Mutating a minibinder against a Shapirobacteria DNA-binding protein

The target, a DNA-binding protein from Candidatus Shapirobacteria: MIKPEKGIFFDGHIFDAHKFVSDIIRTADESIILIDNYIDDSVLTLFSKRNRNVRVTIFTKEISKQLSLDMDKYNTRYPLIKAIEFKHSHDRFLIIDNKEVYHFGASLKDLCKKWVAFSKFDKEAFNLLDKLEQL

The starting binder, 67 residues long: SLIMDLKRVVKQGRRLLRQGKFDDFSQLMKDEEAELMEKYRGSEEDKQMVAAVFSALKFEKTMIQLQ

Backbone model:
Amino acid sequence: MIKPEKGIFFDGHIFDAHKFVSDIIRTADESIILIDNYIDDSVLTLFSKRNRNVRVTIFTKEISKQLSLDMDKYNTRYPLIKAIEFKHSHDRFLIIDNKEVYHFGASLKDLCKKWVAFSKFDKEAFNLLDKLEQL
Amino acid sequence: SLIMDLKRVVKQGRRLLRQGKFDDFSQLMKDEEAELMEKYRGSEEDKQMVAAVFSALKFEKTMIQLQ
Repeated sequence: MIKPEKGIFFDGHIFDAHKFVSDIIRTADESIILIDNYIDDSVLTLFSKRNRNVRVTIFTKEISKQLSLDMDKYNTRYPLIKAIEFKHSHDRFLIIDNKEVYHFGASLKDLCKKWVAFSKFDKEAFNLLDKLEQL
Repeated sequence: SLIMDLKRVVKQGRRLLRQGKFDDFSQLMKDEEAELMEKYRGSEEDKQMVAAVFSALKFEKTMIQLQ
């Protein structure tokens, strides 16, 4: 029996997207990784809600001049956020403490603007893949 | 059955990842997720499992490419 006990949510749930993501960010104790190709200042502002000891790394397909300026301004006032170019993904993932993974159907900047599905899983989801492969 | 369908996709997807065939993997995900979501459209529980498995596979691919 395959048991997706935690980390999976139904698509189609509507939340106050800004509050929902802010609440997730507040749960982090060590690290946050965001993989999202479209980052603007509204996305950076979400991370101001994190605990001060929490490291944030953003993987995005392009670090534009505007994003660089926004990050410089953000990093003057808040704990640092690191951005790295990564062109290989069209998926959006928010990874909390290297344990919980949120997979979003749209970029974070767009969550308040349209219908967005999301899924949550944790590292135990890889046990699910292993179990399926071995049946 | 759902389990057998998901087993097939996981095996195929992971094989492509081991071979470094990331474009083929992405095409497999697109085609198979659409097919299975339609096939199991009558059960929210089944659709949740399809979504979870495909999200996990896409995450696995992403982590490999970050390395």

The site centred on a hydrophobic surface formed by the target's strand residues F93, I95, V101 and F121 and its helix residues F126, L129 and L132. It also took in the acidic D91, D130 and E133 and the loop residues F86, H88 and L135. The binder's first helix lay along the target's C-terminal end, while its third helix crossed the strands.

All structures and binding outcomes here were predicted by computer, not measured in a laboratory. Each variant was made from the running best and compared with it.

1. E44→N and E60→V in the binder left predicted binding about as it was. Position 44 had no lasting contact with the target in either form. E60 had rested against target F126, whereas valine only grazed target L129, which suggests the glutamate's contact was dispensable. The starting design remained the running best.

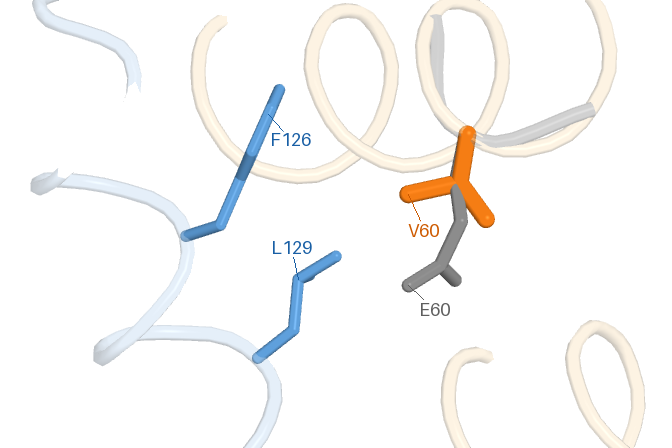
E60→V near target F126 and L129, with the old side chain in gray, the new one in orange and target residues in blue. Dashes in these pictures mark polar contacts in a single prediction; only those that persist from model to model count as bonds in the text.

2. With R14→E and A52→L in place, the binder was predicted to bind better. In the first helix, R14 gave up salt bridges to target D130 and E133 for a glutamate that merely brushed L128. In the third, leucine reached target K6 and F121, where alanine had made no steady contact. That added packing plausibly outweighed the lost charge pairing. Both mutations were carried forward.

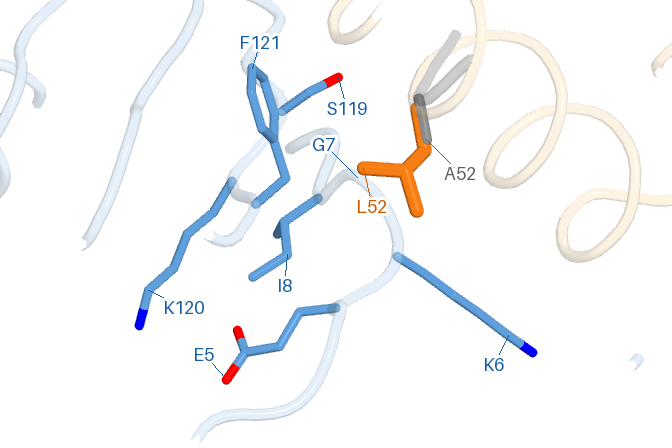
A52→L among target residues including K6, S119 and F121.

3. Variant T62→I with L66→G showed a large loss in computed affinity. Near the end of the third helix, T62 had lain against target F86 and F93, and L66 against target F59 and F86. The variant could not be placed reliably, so its contacts were unknown. Glycine removes a hydrophobic side chain and tends to fray helices, making it a reasonable suspect. Neither mutation was kept.

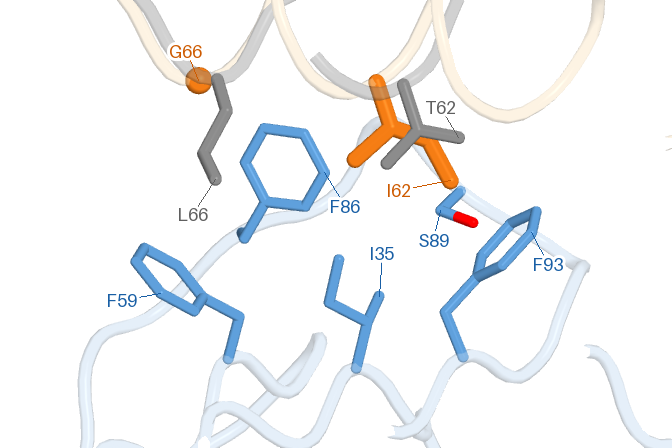
T62→I and L66→G with target I35, F59, F86 and F93.

4. Following E14→R and L52→V, modelled affinity increased over the running best. The restored arginine again met target L129 and paired with D130 and E133, and binder R18 gained a salt bridge to E133. Valine sat more lightly than leucine, skimming target S119, F121 and A125. This became the running best. It differed from the start only by A52→V, so valine was itself a predicted improvement on alanine.

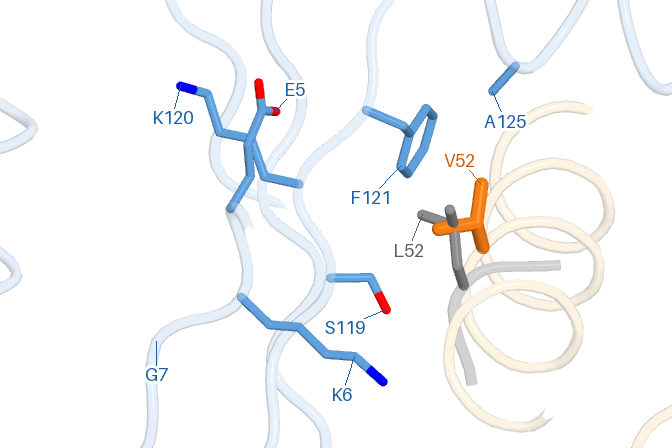
L52→V beside target K6, S119, F121 and A125.

5. The K7→I and F59→I variant was predicted to bind far worse, and was dropped. K7 had touched target L132 and hydrogen-bonded to the backbone of L135. Binder F59 had nestled among target F93, I95, V101, F121 and F126. No trustworthy arrangement emerged for the new complex, but a short, branched isoleucine would probably fill that pocket less well than an aromatic ring.

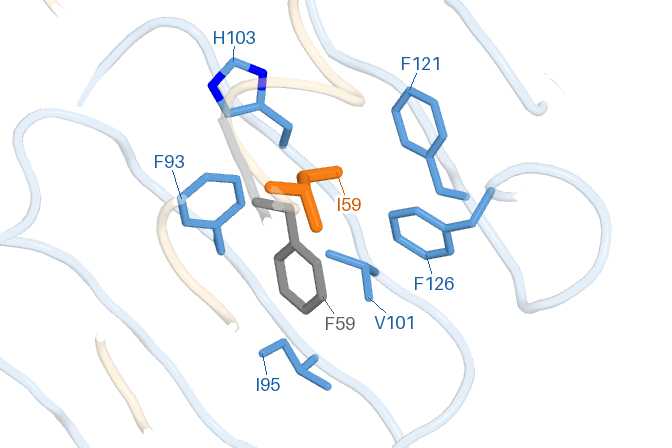
Binder F59→I amid target F93, I95, V101, F121 and F126.

6. K7→Y with K58→H greatly weakened predicted binding. Tyrosine kept the hydrogen bond to target L135 but shifted from L132 to E133, which binder K11 stopped touching. Histidine at 58 stayed against target D91, though as a mostly neutral residue it would complement an acid less well than lysine. Either change could have been responsible, and both were discarded.

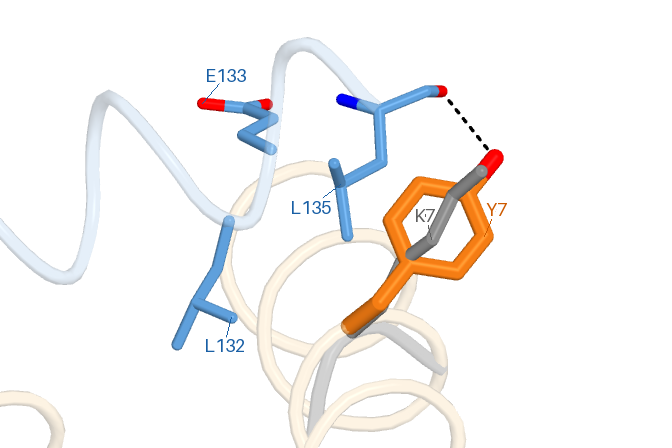
K7→Y next to target L132, E133 and L135.

7. K58→R and F59→Y in the binder left expected binding roughly unchanged. Arginine formed a salt bridge with target D91, which lysine had simply leaned on, and tyrosine kept the phenylalanine's hydrophobic neighbours. Binder A56 lost touch with target F121. Conserving the positive charge and the aromatic ring appeared to be tolerated, but the running best stood.

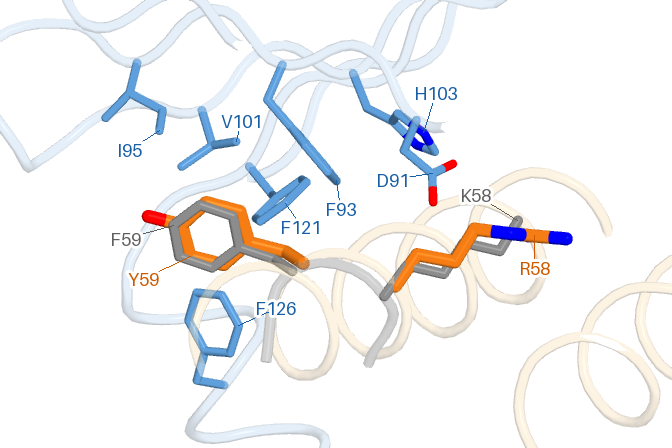
K58→R and F59→Y with target D91, F93, I95, V101, F121 and F126.

8. With R14→G and A51→L in place, the binder was expected to bind far worse. Glycine lost the arginine's hold on target L129, D130 and E133, and may also have loosened the first helix. Position 51, in the third helix, traded glancing contacts with target K6 and S119 for packing against F9, while binder A56 came away from target F126. The pair was set aside.

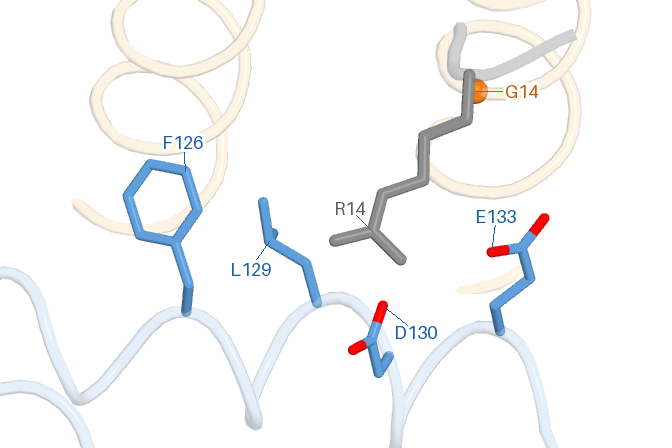
R14→G opposite target F126, L129, D130 and E133.

9. Variant A51→L with M63→L gave a loss in predicted affinity and was not kept. L51 again reached target F9, and binder A56 again left target F126, hinting that bulk at 51 nudged the third helix. Position 63 lost its faint contacts with target I35 and I95. The loss was milder than in variant 8, consistent with R14→G having added harm there.

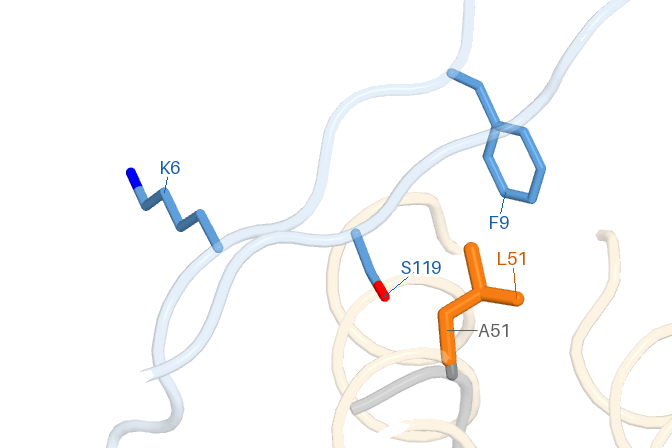
A51→L near target K6, F9 and S119.

10. After I3→F and K11→L, computed affinity held at about the level of the running best. Both first-helix positions kept their partners, with phenylalanine against target L132 and leucine against target E133. The larger ring at 3 and the greasier side chain at 11 found nothing new to grip, and neither was carried forward.

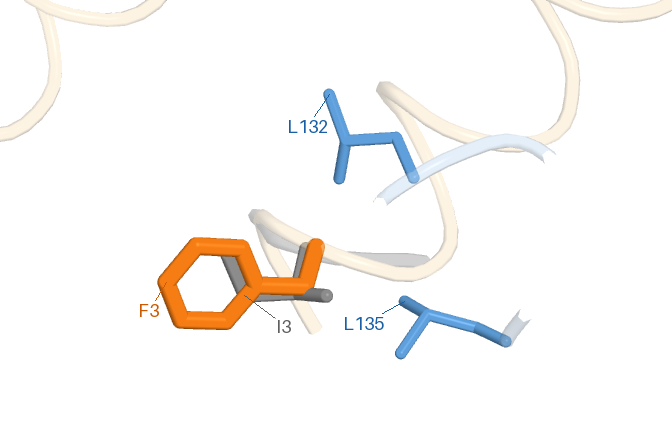
I3→F beside target L132 and L135.

11. The I3→L and R18→Y variant bound worse in the prediction. Leucine only skimmed target L132 and L135, where isoleucine had sat against L132. Tyrosine could not replace the salt bridge from R18 to target E133 and found no stable partner. Binder A56 also lost target F121 and F126, so the cost may have extended beyond the first helix. The running best was unchanged.

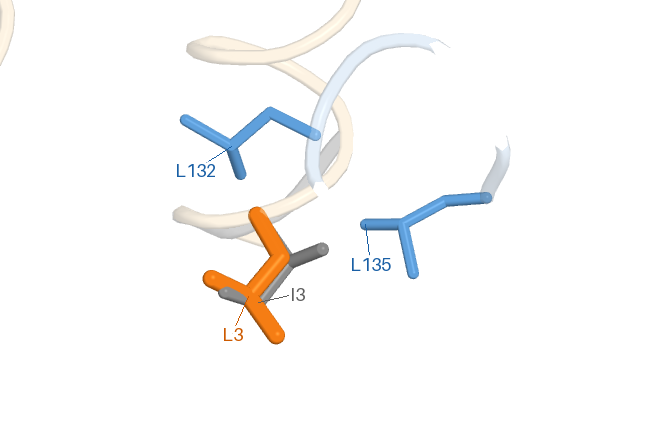
I3→L alongside target L132 and L135.

12. E60→I with L66→A sharply weakened modelled binding and was dropped. E60 had contacted target F126, and L66 target F59 and F86, but the variant's placement was too uncertain to read new contacts. Valine at 60 had been tolerated in variant 1, whereas both variants that shortened L66 fared badly. That pointed to the leucine, although it was never changed alone.

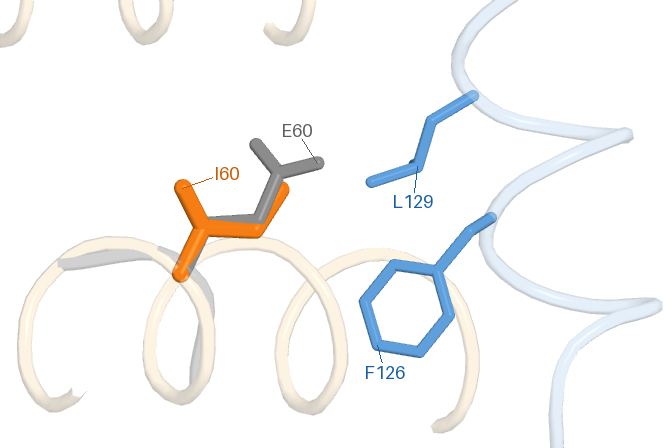
E60→I near target F126 and L129, with the variant laid onto the earlier design's pose.

13. K7→V and G42→D in the binder strengthened predicted binding. Valine kept the contacts with target L132 and L135, a natural match for those nonpolar side chains. The hydrogen bond to the L135 backbone passed from binder K7 to K11, and R14 settled against target E133, though I3 left target L132. Loop position 42 stayed clear of the target, but an indirect contribution could not be excluded. Both mutations joined the running best.

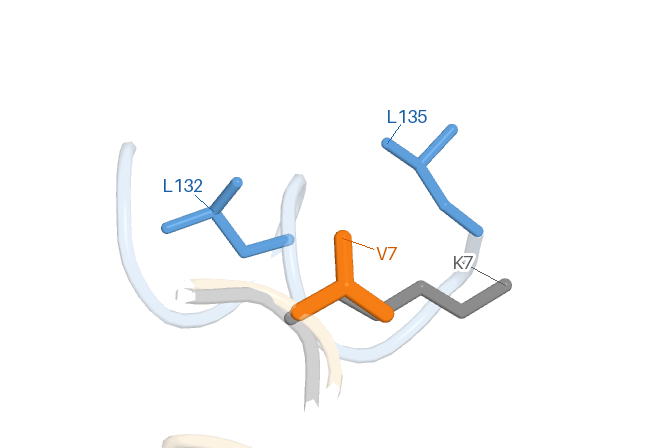
K7→V with target L132 and L135.

14. With D46→A and T62→V in place, the binder was predicted to bind about the same. Position 46 made no regular contact before or after. Valine, close to threonine in shape, kept target F86 and F93 while losing I35, so the hydroxyl at 62 seemed unnecessary. Neither mutation was adopted.

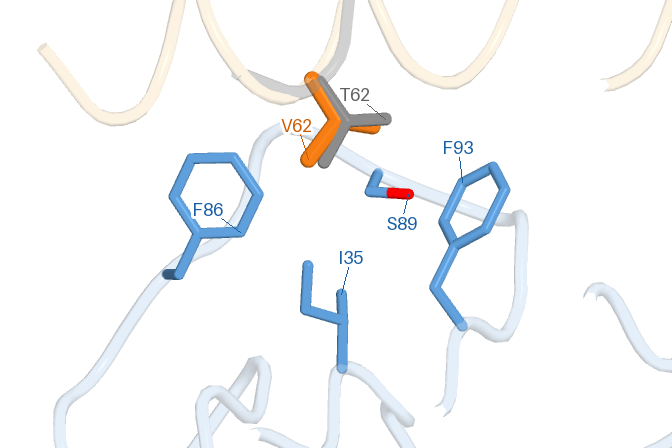
T62→V among target I35, F86, S89 and F93.

15. Variant A56→S with L57→V produced a large drop in expected affinity. Midway along the third helix, A56 had fitted against target F121, F126 and L129, of which serine retained only L129. Position 57 still met L129, but binder K11 lost its hydrogen bond to target L135. A hydroxyl may have suited this greasy patch poorly, and both new residues favor helices less than the old ones. The running best stood.

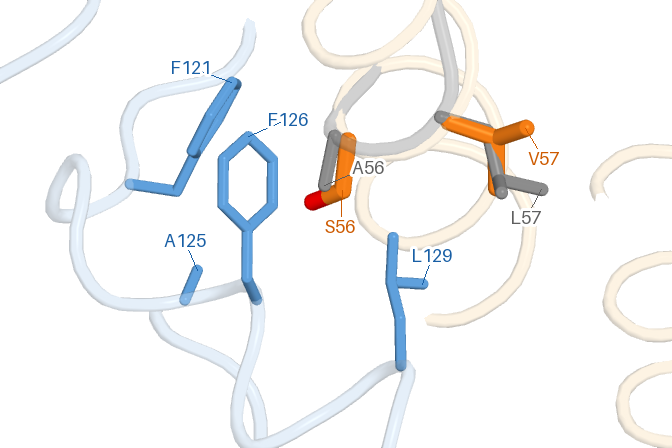
A56→S and L57→V facing target F121, A125, F126 and L129.

16. Following L6→I and R14→S, predicted affinity fell far below that of the running best. Isoleucine lost the leucine's contact with target L132, and serine kept none of the arginine's interactions with L129, D130 and E133. Binder V10, V53 and L57 all parted from target L129 as well, suggesting a wider loosening around the target helix. Both mutations were discarded.

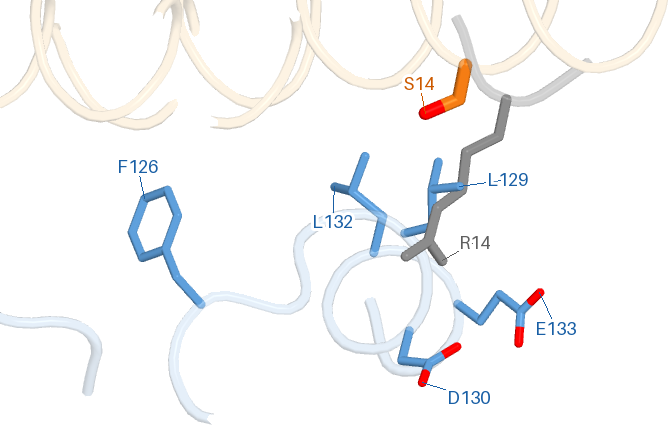
R14→S opposite target L129, D130, L132 and E133.

17. The E44→Q and L57→E variant was computed to bind far worse and was not kept. Position 44 remained away from the interface. Glutamate at 57 still lay against target L129, but binder V53 lost that residue and A56 lost target F126. The likelier cause was the new negative charge, placed on a hydrophobic contact with an already acidic helix.

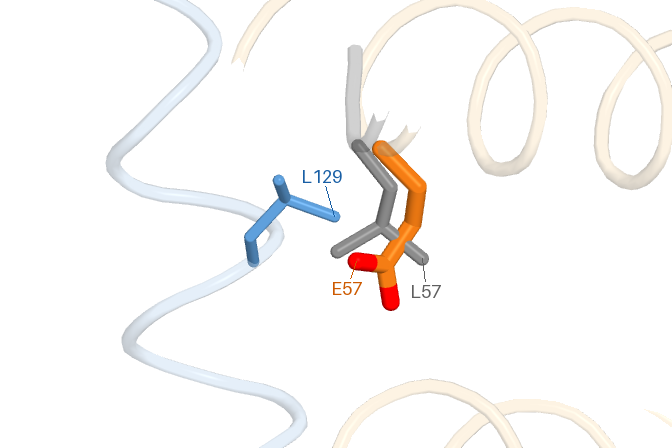
L57→E beside target L129.

The best design overall was variant 13, which carried K7→V, G42→D and A52→V and was predicted to bind far better than the start. In its confidently modelled interface, binder Q48 and V52 both rested against target P4.

Its sequence: SLIMDLVRVVKQGRRLLRQGKFDDFSQLMKDEEAELMEKYRDSEEDKQMVAVVFSALKFEKTMIQLQ

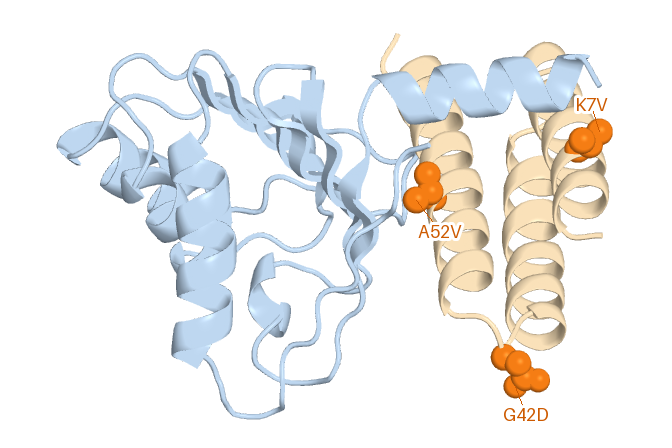
The whole final complex, with the target in pale blue, the binder in pale orange and the side chains that differ from the start as orange spheres.

Against this target, the predictions favored a third helix with a well-fitted hydrophobic face, although paired mutations leave most single-position lessons as inferences. That meant an aromatic ring at binder position 59, leucine at 66 against target F59 and F86, a small nonpolar alanine at 56 and leucine at 57. Valine did better than alanine at 52, threonine or valine served at 62, and lysine or arginine at 58 suited target D91. Binder S55 and K61 supplied hydrogen bonds but were never varied.

On the first helix, they favored aliphatic side chains at 6 and 7 against target L132 and L135, and arginines at 14 and 18 facing the acidic patch of D130 and E133. R14 looked helpful rather than indispensable, since glutamate there accompanied a predicted gain when paired with A52→L.

The changes to avoid, going by the variants predicted to bind worse, were shortening L66, removing the ring at 59, putting polar groups at 56 or 57, adding bulk at 51, placing tyrosine at 7 or 18, and cutting R14 down to glycine or serine.